# Engineering an antibody Fv against a putative Acinetobacter quinol monooxygenase

Target, a putative quinol monooxygenase from Acinetobacter: MNNIYIIATMHFLDVNKDELHRELSSIVELSRAESGNIRYDLHQDQLNKNSFVFYEVWEDETTLNTHKTSQHFQDFFAFVNKHATDVTIKNLSLFEL

Starting Fv, numbered sequentially along each chain (H: marks heavy-chain residues and L: light-chain residues, while target residues have no prefix): VH: EVQLVESGGGLVQPGGSLRLSCATSGYDSDDYRTHWVRQAPGKGLEWVASILESNGYTNYNQRFKGRFTISLDKSKRTAYLQMNSLRAEDTAVYYCASDDDLAFEYWGQGTLVTVSS VL: DIQMTQSPSSLSASVGDRVTITCRASQSIQLMFVEIIHWYQQKPGKAPKVLISYTDPLQSGVPSRFSGSGSGTDFTLTISSLQPEDFATYYCQHYFLARYTFGQGTKVEIK

Here is the predicted structure of the unmutated complex.
């Protein structure tokens, strides 16, 4: 089984904090509810409170593609496109020793 | 039907200033961006700047930051491009364009700016 | 800064020919797992019009002979059977977080 590992870093500026919290809570809750989601963890940078890091693990490419077509992903995509000042996505392989 | 109409082009001397206008009509919401895109004679398209109607958030091609300023009058649904310290190489047709789905779906007719002695 | 390099800069072709235009991005950048490349057609004296948004979906009213593809840094626009109305200049455009970069254009001329 080739799990998909992702780190996504996002920085937001000039967005209402309650709105940001609602959007982040929604994407985390709904993504965790997907049957192919193994992990969906949101972190906030300790020094830059506008920076957030997602650590995601998906069962396979099919389950990740299902996520990308979901309504909650599309809604969050629109929010990120409107409000983020930077987005970085790293696709990772598990380094097996 | 979304329409964009540019105005304010003309002849200006090097070092001069000019303000272009882009009047927008036909959108049902303010969730769209207005862009300025220029095209020098015989050359390609060059994105200049954008402004989001809903909150006035601006972005610039770094080549023009400091000389060109995009602004908005929400009450008129009109975006402006203030161009200062104009040079001969700024001679171009200036288009306004808009998007509410990332691609520039709607374009104006263009307004010619000529910078010449 | 993302730069977009189109190839070729110009080409001559006949009606009925298959034409392929490529764009290469200076690096691969995705907004939420989506590379965002648009294709525009421009005829002389006219404003550009969008042909393809998001790399491959055709815009409404665009003939099916146009197709887009690509990922990573390499993207293509294909015209499967060139028609007289297709002689124009074509531009790719990269988008990322309110930043836009046009390629330099590809002029398609009558041979």
């Amino acid at each position: 089984m080739n799990n998909i590992y992702i780190i996504a870093t996002m920085h937001f500026l000039d967005v209402n904090k309650d709105e940001l919290h609602r959007e982040l809570s929604s994407i985390v809750e709904l993504s965790r509810a997907e049957s192919g989601n193994i992990r969906y963890d949101l972190h906030q940078d300790q020094l830059n409170k506008n920076s957030f890091v997602f650590y995601e693990v998906w069962e396979d490419e099919t389950t990740l593609n299902t996520h990308k077509t979901s309504q909650h992903f599309q809604d969050f995509f629109a929010f990120v496109n409107k409000h983020a000042t930077d987005v970085t996505i790293k696709n990772l392989s598990l380094f097996e020793l | 039907e979304v329409q964009l109409v540019e105005s304010g082009g003309g002849l200006v001397q090097p070092g001069g200033s000019l303000r272009l206008s882009c009047a927008t009509s036909g959108y049902d919401s303010d969730d769209y961006r207005t862009h300025w895109v220029r095209q020098a004679p015989g050359k390609g398209l060059e994105w200049v700047a954008s402004i989001l109607e809903s909150n006035g958030y601006t972005n610039y091609n770094q080549r023009f930051k400091g000389r060109f300023t995009i602004s908005l009058d929400k009450s008129k649904r009109t975006a402006y491009l203030q161009m200062n310290s104009l040079r001969a190489e700024d001679t171009a047709v200036y288009y306004c364009a808009s998007d509410d789905d990332l691609a520039f779906e709607y374009w104006g007719q263009g307004t010619l700016v000529t910078v010449s002695s | 800064d993302i730069q977009m390099t189109q190839s070729p800069s110009s080409l001559s072709a006949s009606v009925g020919d298959r034409v392929t235009i490529t764009c290469r991005a200076s690096q691969s950048i995705q907004l939420m797992f989506v590379e965002i490349i648009h294709w525009y057609q421009q005829k002389p004296g006219k404003a550009p019009k969008v042909l393809i948004s998001y790399t491959d979906p055709l815009q409404s009213g665009v003939p099916s002979r146009f197709s887009g593809s690509g990922s990573g840094t390499d993207f293509t626009l294909t015209i499967s059977s060139l028609q007289p109305e297709d002689f124009a200049t074509y531009y790719c455009q990269h988008y990322f977080l309110a930043r836009y970069t046009f390629g330099q254009g590809t002029k398609v001329e009558i041979k």

All structures and binding outcomes here are computed predictions, not laboratory measurements.

## Variant 1

The predicted affinity of H:p.Asp31Trp/H:p.Ser54Gly/L:p.Ile36Leu/L:p.Phe96Val comes out behind that of the starting design, which remains the incumbent, or best design so far. No reliable bound structure emerges. Originally, H:Asp31 in CDR-H1 forms a salt bridge with Lys82, L:Phe96 in CDR-L3 rests on Val87, and H:Ser54 and L:Ile36 only graze the target. Tryptophan cannot supply the charge and valine has less reach than phenylalanine, but no single mutation can be blamed.

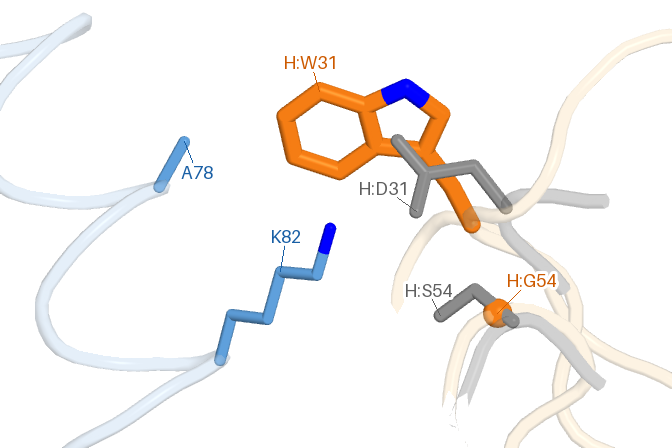
H:p.Asp31Trp/H:p.Ser54Gly near Ala78 and Lys82, overlaid on the earlier pose, with old side chains gray, new ones orange and target residues blue. The close-ups each come from a single predicted structure, whose polar contacts are dashed; the description keeps to bonds found in a majority of the models.

## Variant 2

Owing to H:p.Arg33Phe, the complex is predicted to weaken, and the mutation is discarded. H:Arg33 in CDR-H1 only brushes Asn81, and the phenylalanine variant cannot be placed with confidence. So marginal a contact does not explain the loss.

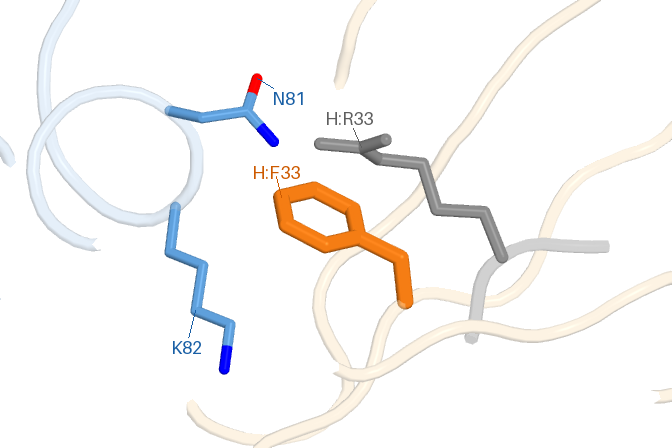
H:p.Arg33Phe near Asn81 and Lys82.

## Variant 3

For H:p.Ser54Glu/L:p.Val34Ile, predicted binding shows essentially no change from the incumbent, which stays. In CDR-H2, H:Glu54 turns a glancing contact with Lys82 into packing and a salt bridge. In CDR-L1, L:Ile34 lies on Phe77 as valine does, while L:Leu31 trades Asn81 for Val87. An added charge pair need not pay, perhaps because both partners are already well solvated.

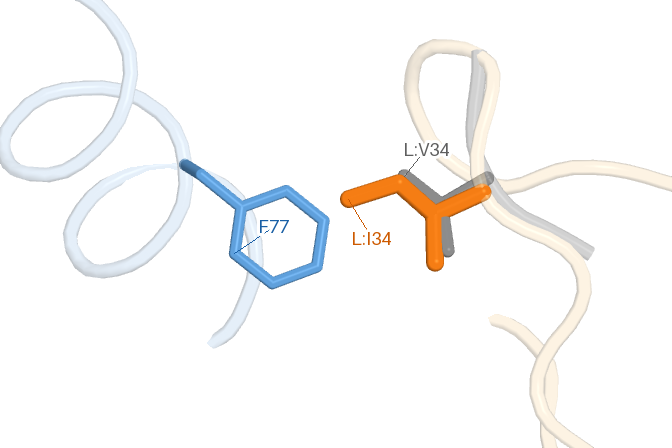
L:p.Val34Ile beside Phe77.

## Variant 4

Looking at L:p.Tyr54Asn/L:p.Leu97Asp, the computed binding verdict is unfavorable, and neither mutation is kept. The variant has no dependable pose. In the incumbent, L:Tyr54 in CDR-L2 skims Phe77, and L:Leu97 in CDR-L3 lies against the strand residues Asp86 and Val87. Aspartate there would replace a hydrophobic contact with a negative charge near Asp86, a plausible but unisolated cause.

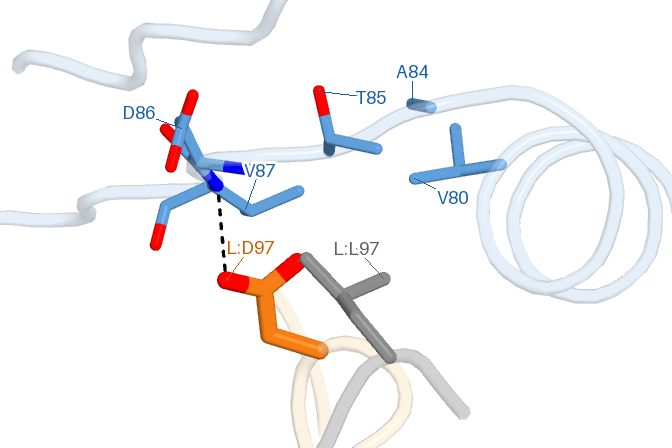
L:p.Leu97Asp near Thr85, Asp86 and Val87.

## Variant 5

Due to L:p.Phe33Trp/L:p.Glu35Asp/L:p.Phe96Lys, the modelled interaction is reinforced, and this variant becomes the incumbent. L:Trp33 in CDR-L1 keeps the partners of phenylalanine: Ile6 and Ile89 on the strands, and Lys68 and Phe73 on the helices. Its larger ring may fill that space better, though the mutations are not tested separately.

Neither acid at L:35 holds a steady contact. L:Lys96 gives up Val87, which L:Leu31 now picks up. H:Asp31 also gains packing on Lys82, and H:Leu102 on Asn81.

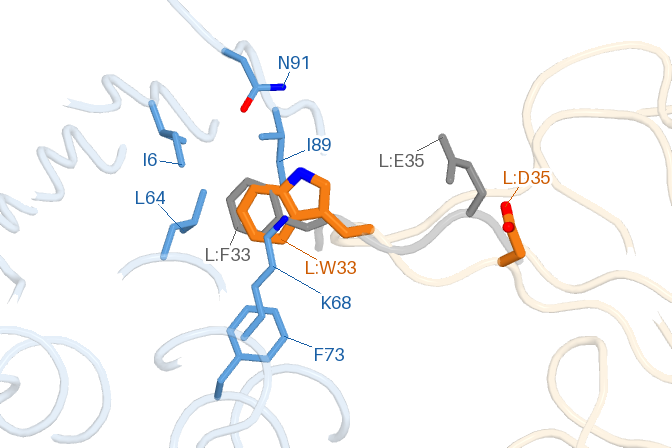
L:p.Phe33Trp/L:p.Glu35Asp with Ile6, Lys68, Phe73 and Ile89.

## Variant 6

The predicted affinity of L:p.Val34Ile comes out about even with the incumbent's, so valine stays. Both side chains pack against Phe77. The extra carbon of isoleucine finds no new partner, suggesting that either branched hydrophobic residue serves here.

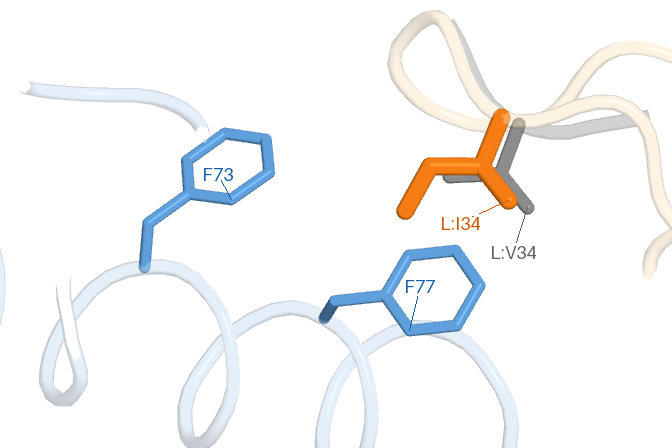
L:p.Val34Ile near Phe73 and Phe77.

## Variant 7

Owing to H:p.Asp31Asn/L:p.Leu97Met, the complex is predicted to weaken sharply, and the incumbent stands. No convincing binding mode remains. Asparagine resembles H:Asp31 in shape but lacks the charge for its salt bridge with Lys82. Methionine is hydrophobic like L:Leu97, but its flexible, unbranched chain may sit less well along Thr85, Asp86 and Val87. Either conservative-looking change could be responsible.

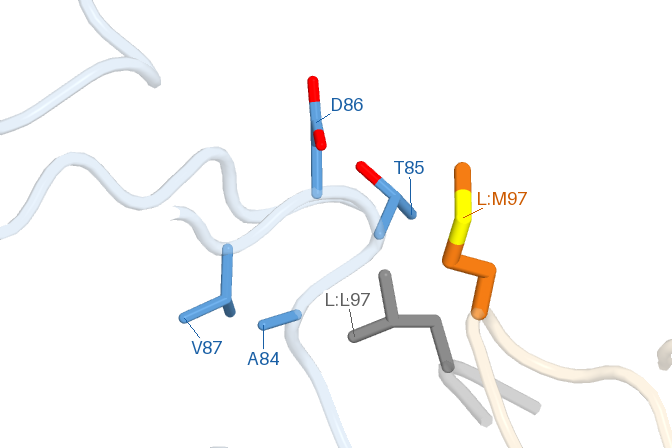
L:p.Leu97Met overlaid on the earlier pose, near Thr85, Asp86 and Val87.

## Variant 8

For H:p.Leu52Pro/L:p.Leu97Ser, predicted binding shows a large regression from the incumbent, and both mutations are dropped. The bound geometry is uncertain. H:Leu52 makes only a faint contact with His83, but proline could distort the CDR-H2 backbone. Serine is small and polar, and is unlikely to cover Thr85 through Val87 as L:Leu97 does.

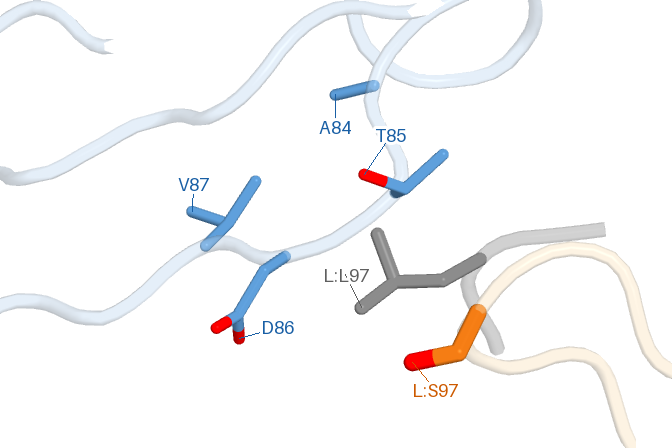
L:p.Leu97Ser overlaid on the earlier pose, near Ala84, Thr85, Asp86 and Val87.

## Variant 9

Looking at H:p.Ser54Glu/H:p.Tyr57Val, the computed binding verdict is favorable, and both CDR-H2 mutations enter the incumbent. H:Ser54 has no steady partner, whereas H:Glu54 sits near the like-charged Glu19. H:Tyr57 packs on the loop residue Asp14, which the smaller valine only just reaches. These contacts do not account for the gain, since they suggest possible repulsion and less packing.

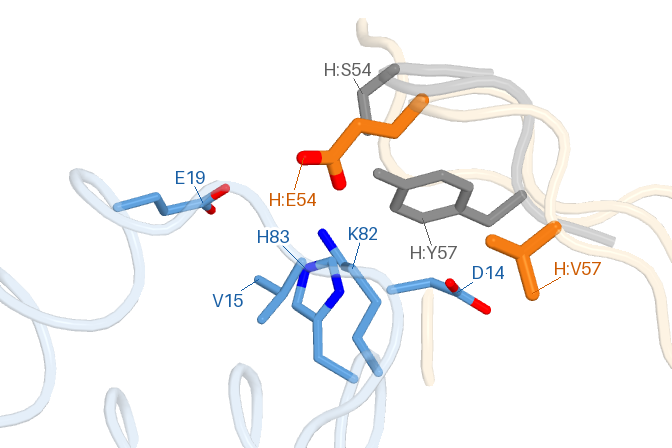
H:p.Ser54Glu/H:p.Tyr57Val with Asp14, Glu19, Lys82 and His83.

## Variant 10

Due to L:p.Met32Ser, the modelled interaction is severely undermined, so methionine is retained. L:Met32 in CDR-L1 reaches into a hydrophobic cluster of Met10, Phe73, Phe76, Phe77, Val80 and Ile89. With serine, no trustworthy pose is found. This mutation stands alone, so the loss belongs to it: a short polar side chain probably leaves the pocket unfilled.

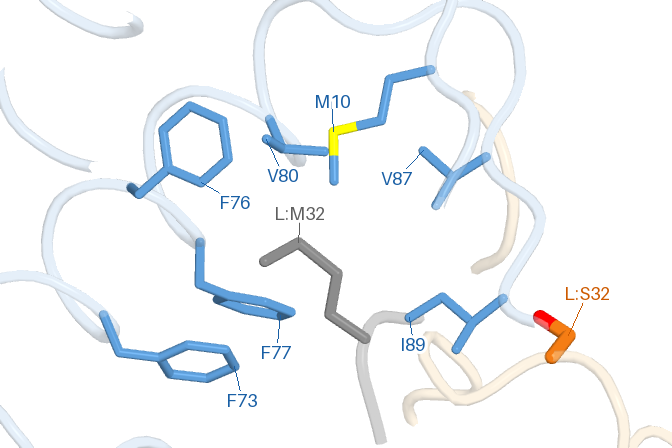
L:p.Met32Ser overlaid on the earlier pose, among Met10, Phe73, Phe76, Phe77, Val80 and Ile89.

## Variant 11

The predicted affinity of L:p.Leu31Phe/L:p.Tyr95Trp comes out behind that of the incumbent, which is kept. L:Phe31 retains leucine's contacts with Phe77, Asn81 and Val87 and adds Val80. In CDR-L3, L:Trp95 still packs on Asn81 but loses tyrosine's hydrogen bonds to that residue, including the one to its backbone. The lost bonds or the added bulk may outweigh the wider packing.

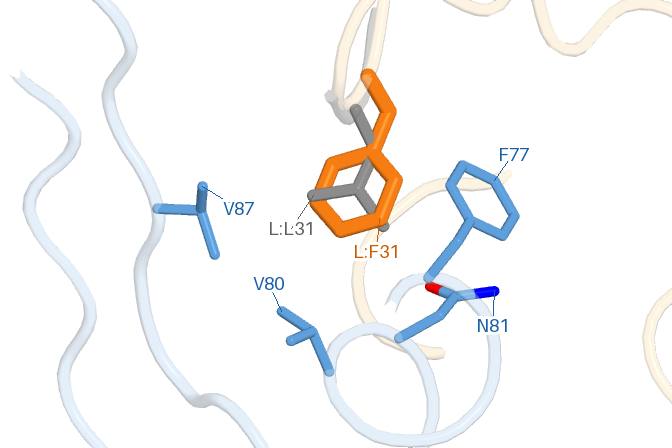
L:p.Leu31Phe with Phe77, Val80, Asn81 and Val87.

## Variant 12

Owing to H:p.Leu52Gly/H:p.Asp101Asn/L:p.Leu31Ile/L:p.Leu97Arg, the complex is predicted to weaken greatly, and none of the mutations is carried forward. The variant has no well-defined pose. Glycine removes the H:Leu52 side chain that rests on Lys82, and asparagine neutralizes H:Asp101 in CDR-H3, at the edge of Ala78, Asn81 and Lys82. Isoleucine moves the branch point of L:Leu31, while arginine puts a long, charged chain where L:Leu97 lies along Ala84 through Asp86. Their effects cannot be separated.

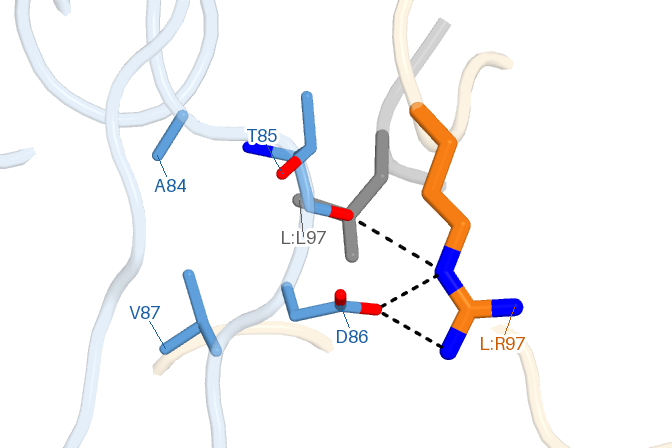
L:p.Leu97Arg near Ala84, Thr85, Asp86 and Val87.

## Variant 13

For L:p.Ala98Arg, predicted binding shows an improvement on the incumbent, which it replaces. Alanine at this CDR-L3 position has no steady contact. Arginine forms a salt bridge with Asp14, hydrogen-bonds to the backbones of Leu13 and Lys82, and packs on His83 and Thr85. Its length and hydrogen-bond donors appear to suit this polar patch at the end of a helix. Nearby, L:Leu97 exchanges Ala84 for Val87, and L:Leu31 loses Asn81.

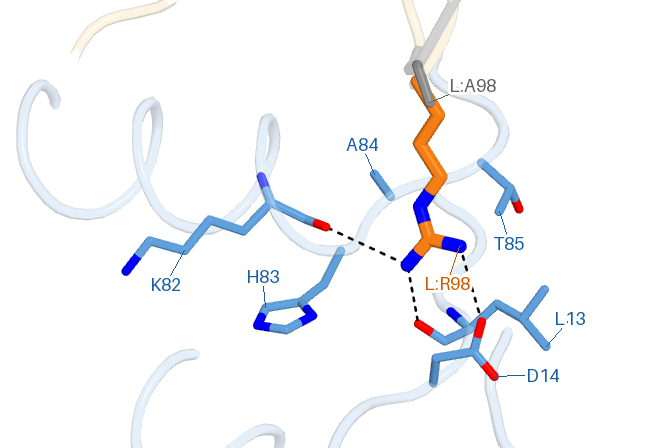
L:p.Ala98Arg with Leu13, Asp14, Lys82, His83 and Thr85.

## Variant 14

Looking at L:p.Val34Ile/L:p.Tyr95Ala, the computed binding verdict is favorable, giving a new incumbent. L:Ile34 keeps the Phe77 contact. L:Ala95 only grazes Asn81, giving up tyrosine's packing and its hydrogen bond to that residue's backbone.

The surroundings rearrange: L:Leu31 gains Val80 and Asn81, and the Lys82 salt bridge held by H:Glu54 in the previous incumbent passes to H:Asp101. H:Leu102 leaves Asn81, and L:Arg98 loses its bond to Leu13. Because L:p.Val34Ile alone is neutral in variant 6, removing the bulky ring may be what helps, although it is never tested alone.

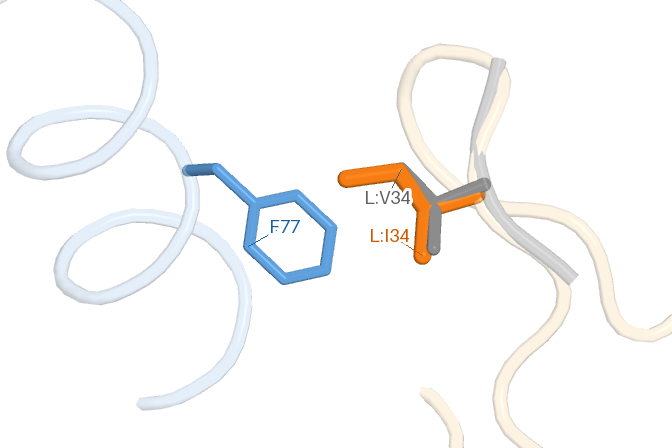
L:p.Val34Ile next to Phe77.

## Variant 15

Due to H:p.Arg33Phe/H:p.Ala103Gly/L:p.Met32Leu/L:p.Ile36Val, the modelled interaction is reinforced, and all four mutations are adopted. H:Phe33 packs on Lys82, which arginine only brushes. L:Leu32 keeps Met10, Phe77, Val80 and Ile89, giving up Phe73 and Phe76 but adding Val87. L:Val36 loosens its hold on Phe77 and skims Asn81. Position H:103 has no steady contact before or after.

Elsewhere, H:Asp100 takes over the Lys82 salt bridge, H:Asp101 settles on Ala78, and L:Leu97 leaves Val87. H:p.Arg33Phe is unfavorable alone in variant 2, so either its effect depends on context or the other mutations compensate.

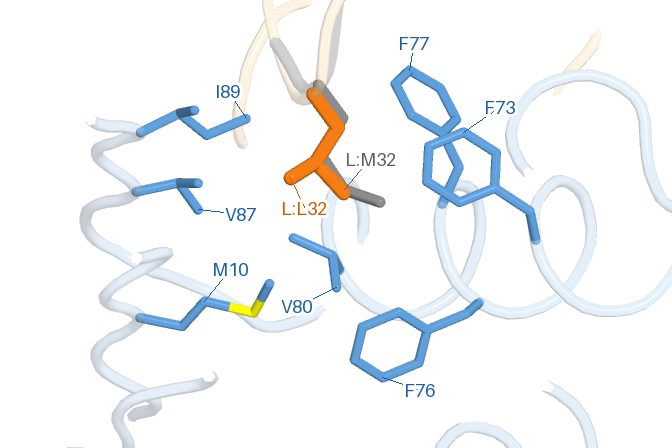
L:p.Met32Leu among Met10, Phe77, Val80, Val87 and Ile89.

## Variant 16

The predicted affinity of H:p.Asn55Glu/L:p.Ile34Trp/L:p.Ala95Leu/L:p.Arg98Tyr comes out far behind the incumbent's, and the variant is set aside. H:Asn55 lightly touches Asp14 and His83, whereas glutamate brings another negative charge near Glu19. L:Tyr98 still packs on Lys82 but lacks arginine's hydrogen bond to its backbone, and the H:Asp100 salt bridge disappears.

L:Leu95 preserves the main-chain hydrogen bond to Asn81 that alanine makes in the incumbent. L:Trp34 adds Thr69 to Phe77, and L:Trp33 gains Leu64. The poorer polar interactions may outweigh this extra packing, though no mutation is isolated.

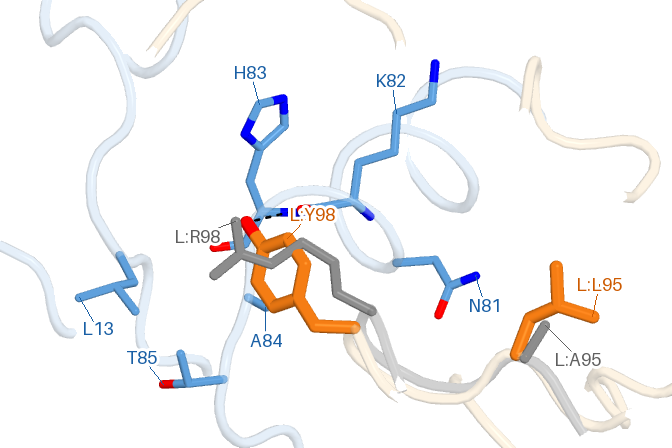
L:p.Ala95Leu/L:p.Arg98Tyr with Asn81, Lys82, His83 and Thr85.

## The final design

Variant 15 is the best overall, carrying the mutations of variants 5, 9, 13, 14 and 15. It is predicted to bind far better than the starting Fv, and its interface is modelled with confidence.

Final sequence: VH: EVQLVESGGGLVQPGGSLRLSCATSGYDSDDYFTHWVRQAPGKGLEWVASILEENGVTNYNQRFKGRFTISLDKSKRTAYLQMNSLRAEDTAVYYCASDDDLGFEYWGQGTLVTVSS VL: DIQMTQSPSSLSASVGDRVTITCRASQSIQLLWIDVIHWYQQKPGKAPKVLISYTDPLQSGVPSRFSGSGSGTDFTLTISSLQPEDFATYYCQHAKLRRYTFGQGTKVEIK

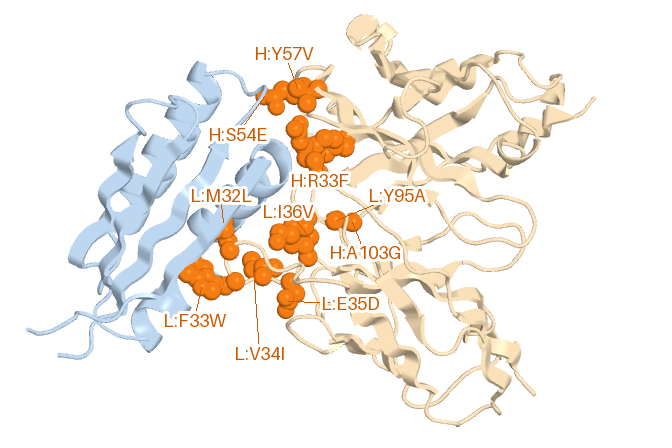
The final complex, with the target pale blue, the binder pale orange and side chains that differ from the start shown as orange spheres.

## What this target wants from a binder

The predictions favor a hydrophobic CDR-L1 lying between the target's helices and strands. L:Leu31 covers Phe77, Val80, Asn81 and Val87, and L:Trp33 meets Ile6, Lys68, Phe73 and Ile89. Position L:32 needs a sizeable nonpolar side chain, such as methionine or leucine, for the pocket around Met10. Valine or isoleucine serves at L:34, against Phe77.

In CDR-L3, the predictions favor alanine at L:95, leucine at L:97 and arginine at L:98. The first two hydrogen-bond to Asn81 through their main chains. Arginine is the one improvement traced to a single mutation, and it ends up bonded to the Lys82 backbone, although its Asp14 salt bridge does not persist.

The heavy chain gathers around Lys82, with H:Asp100 supplying the salt bridge, H:Phe33 the packing and H:Asp31 a main-chain hydrogen bond. The acidic partner shifts between designs, so having an acid within reach may matter more than which one it is.

The clearest thing to avoid is a small polar residue at L:32. Every variant that replaces L:Leu97, H:Asp31 or H:Leu52 is also predicted to bind worse, as are those with tryptophan or leucine at L:95, though always alongside other mutations. Further negative charge near Glu19 deserves caution, even though H:Glu54 is tolerated there. Added bulk and added contacts do not by themselves improve predicted binding.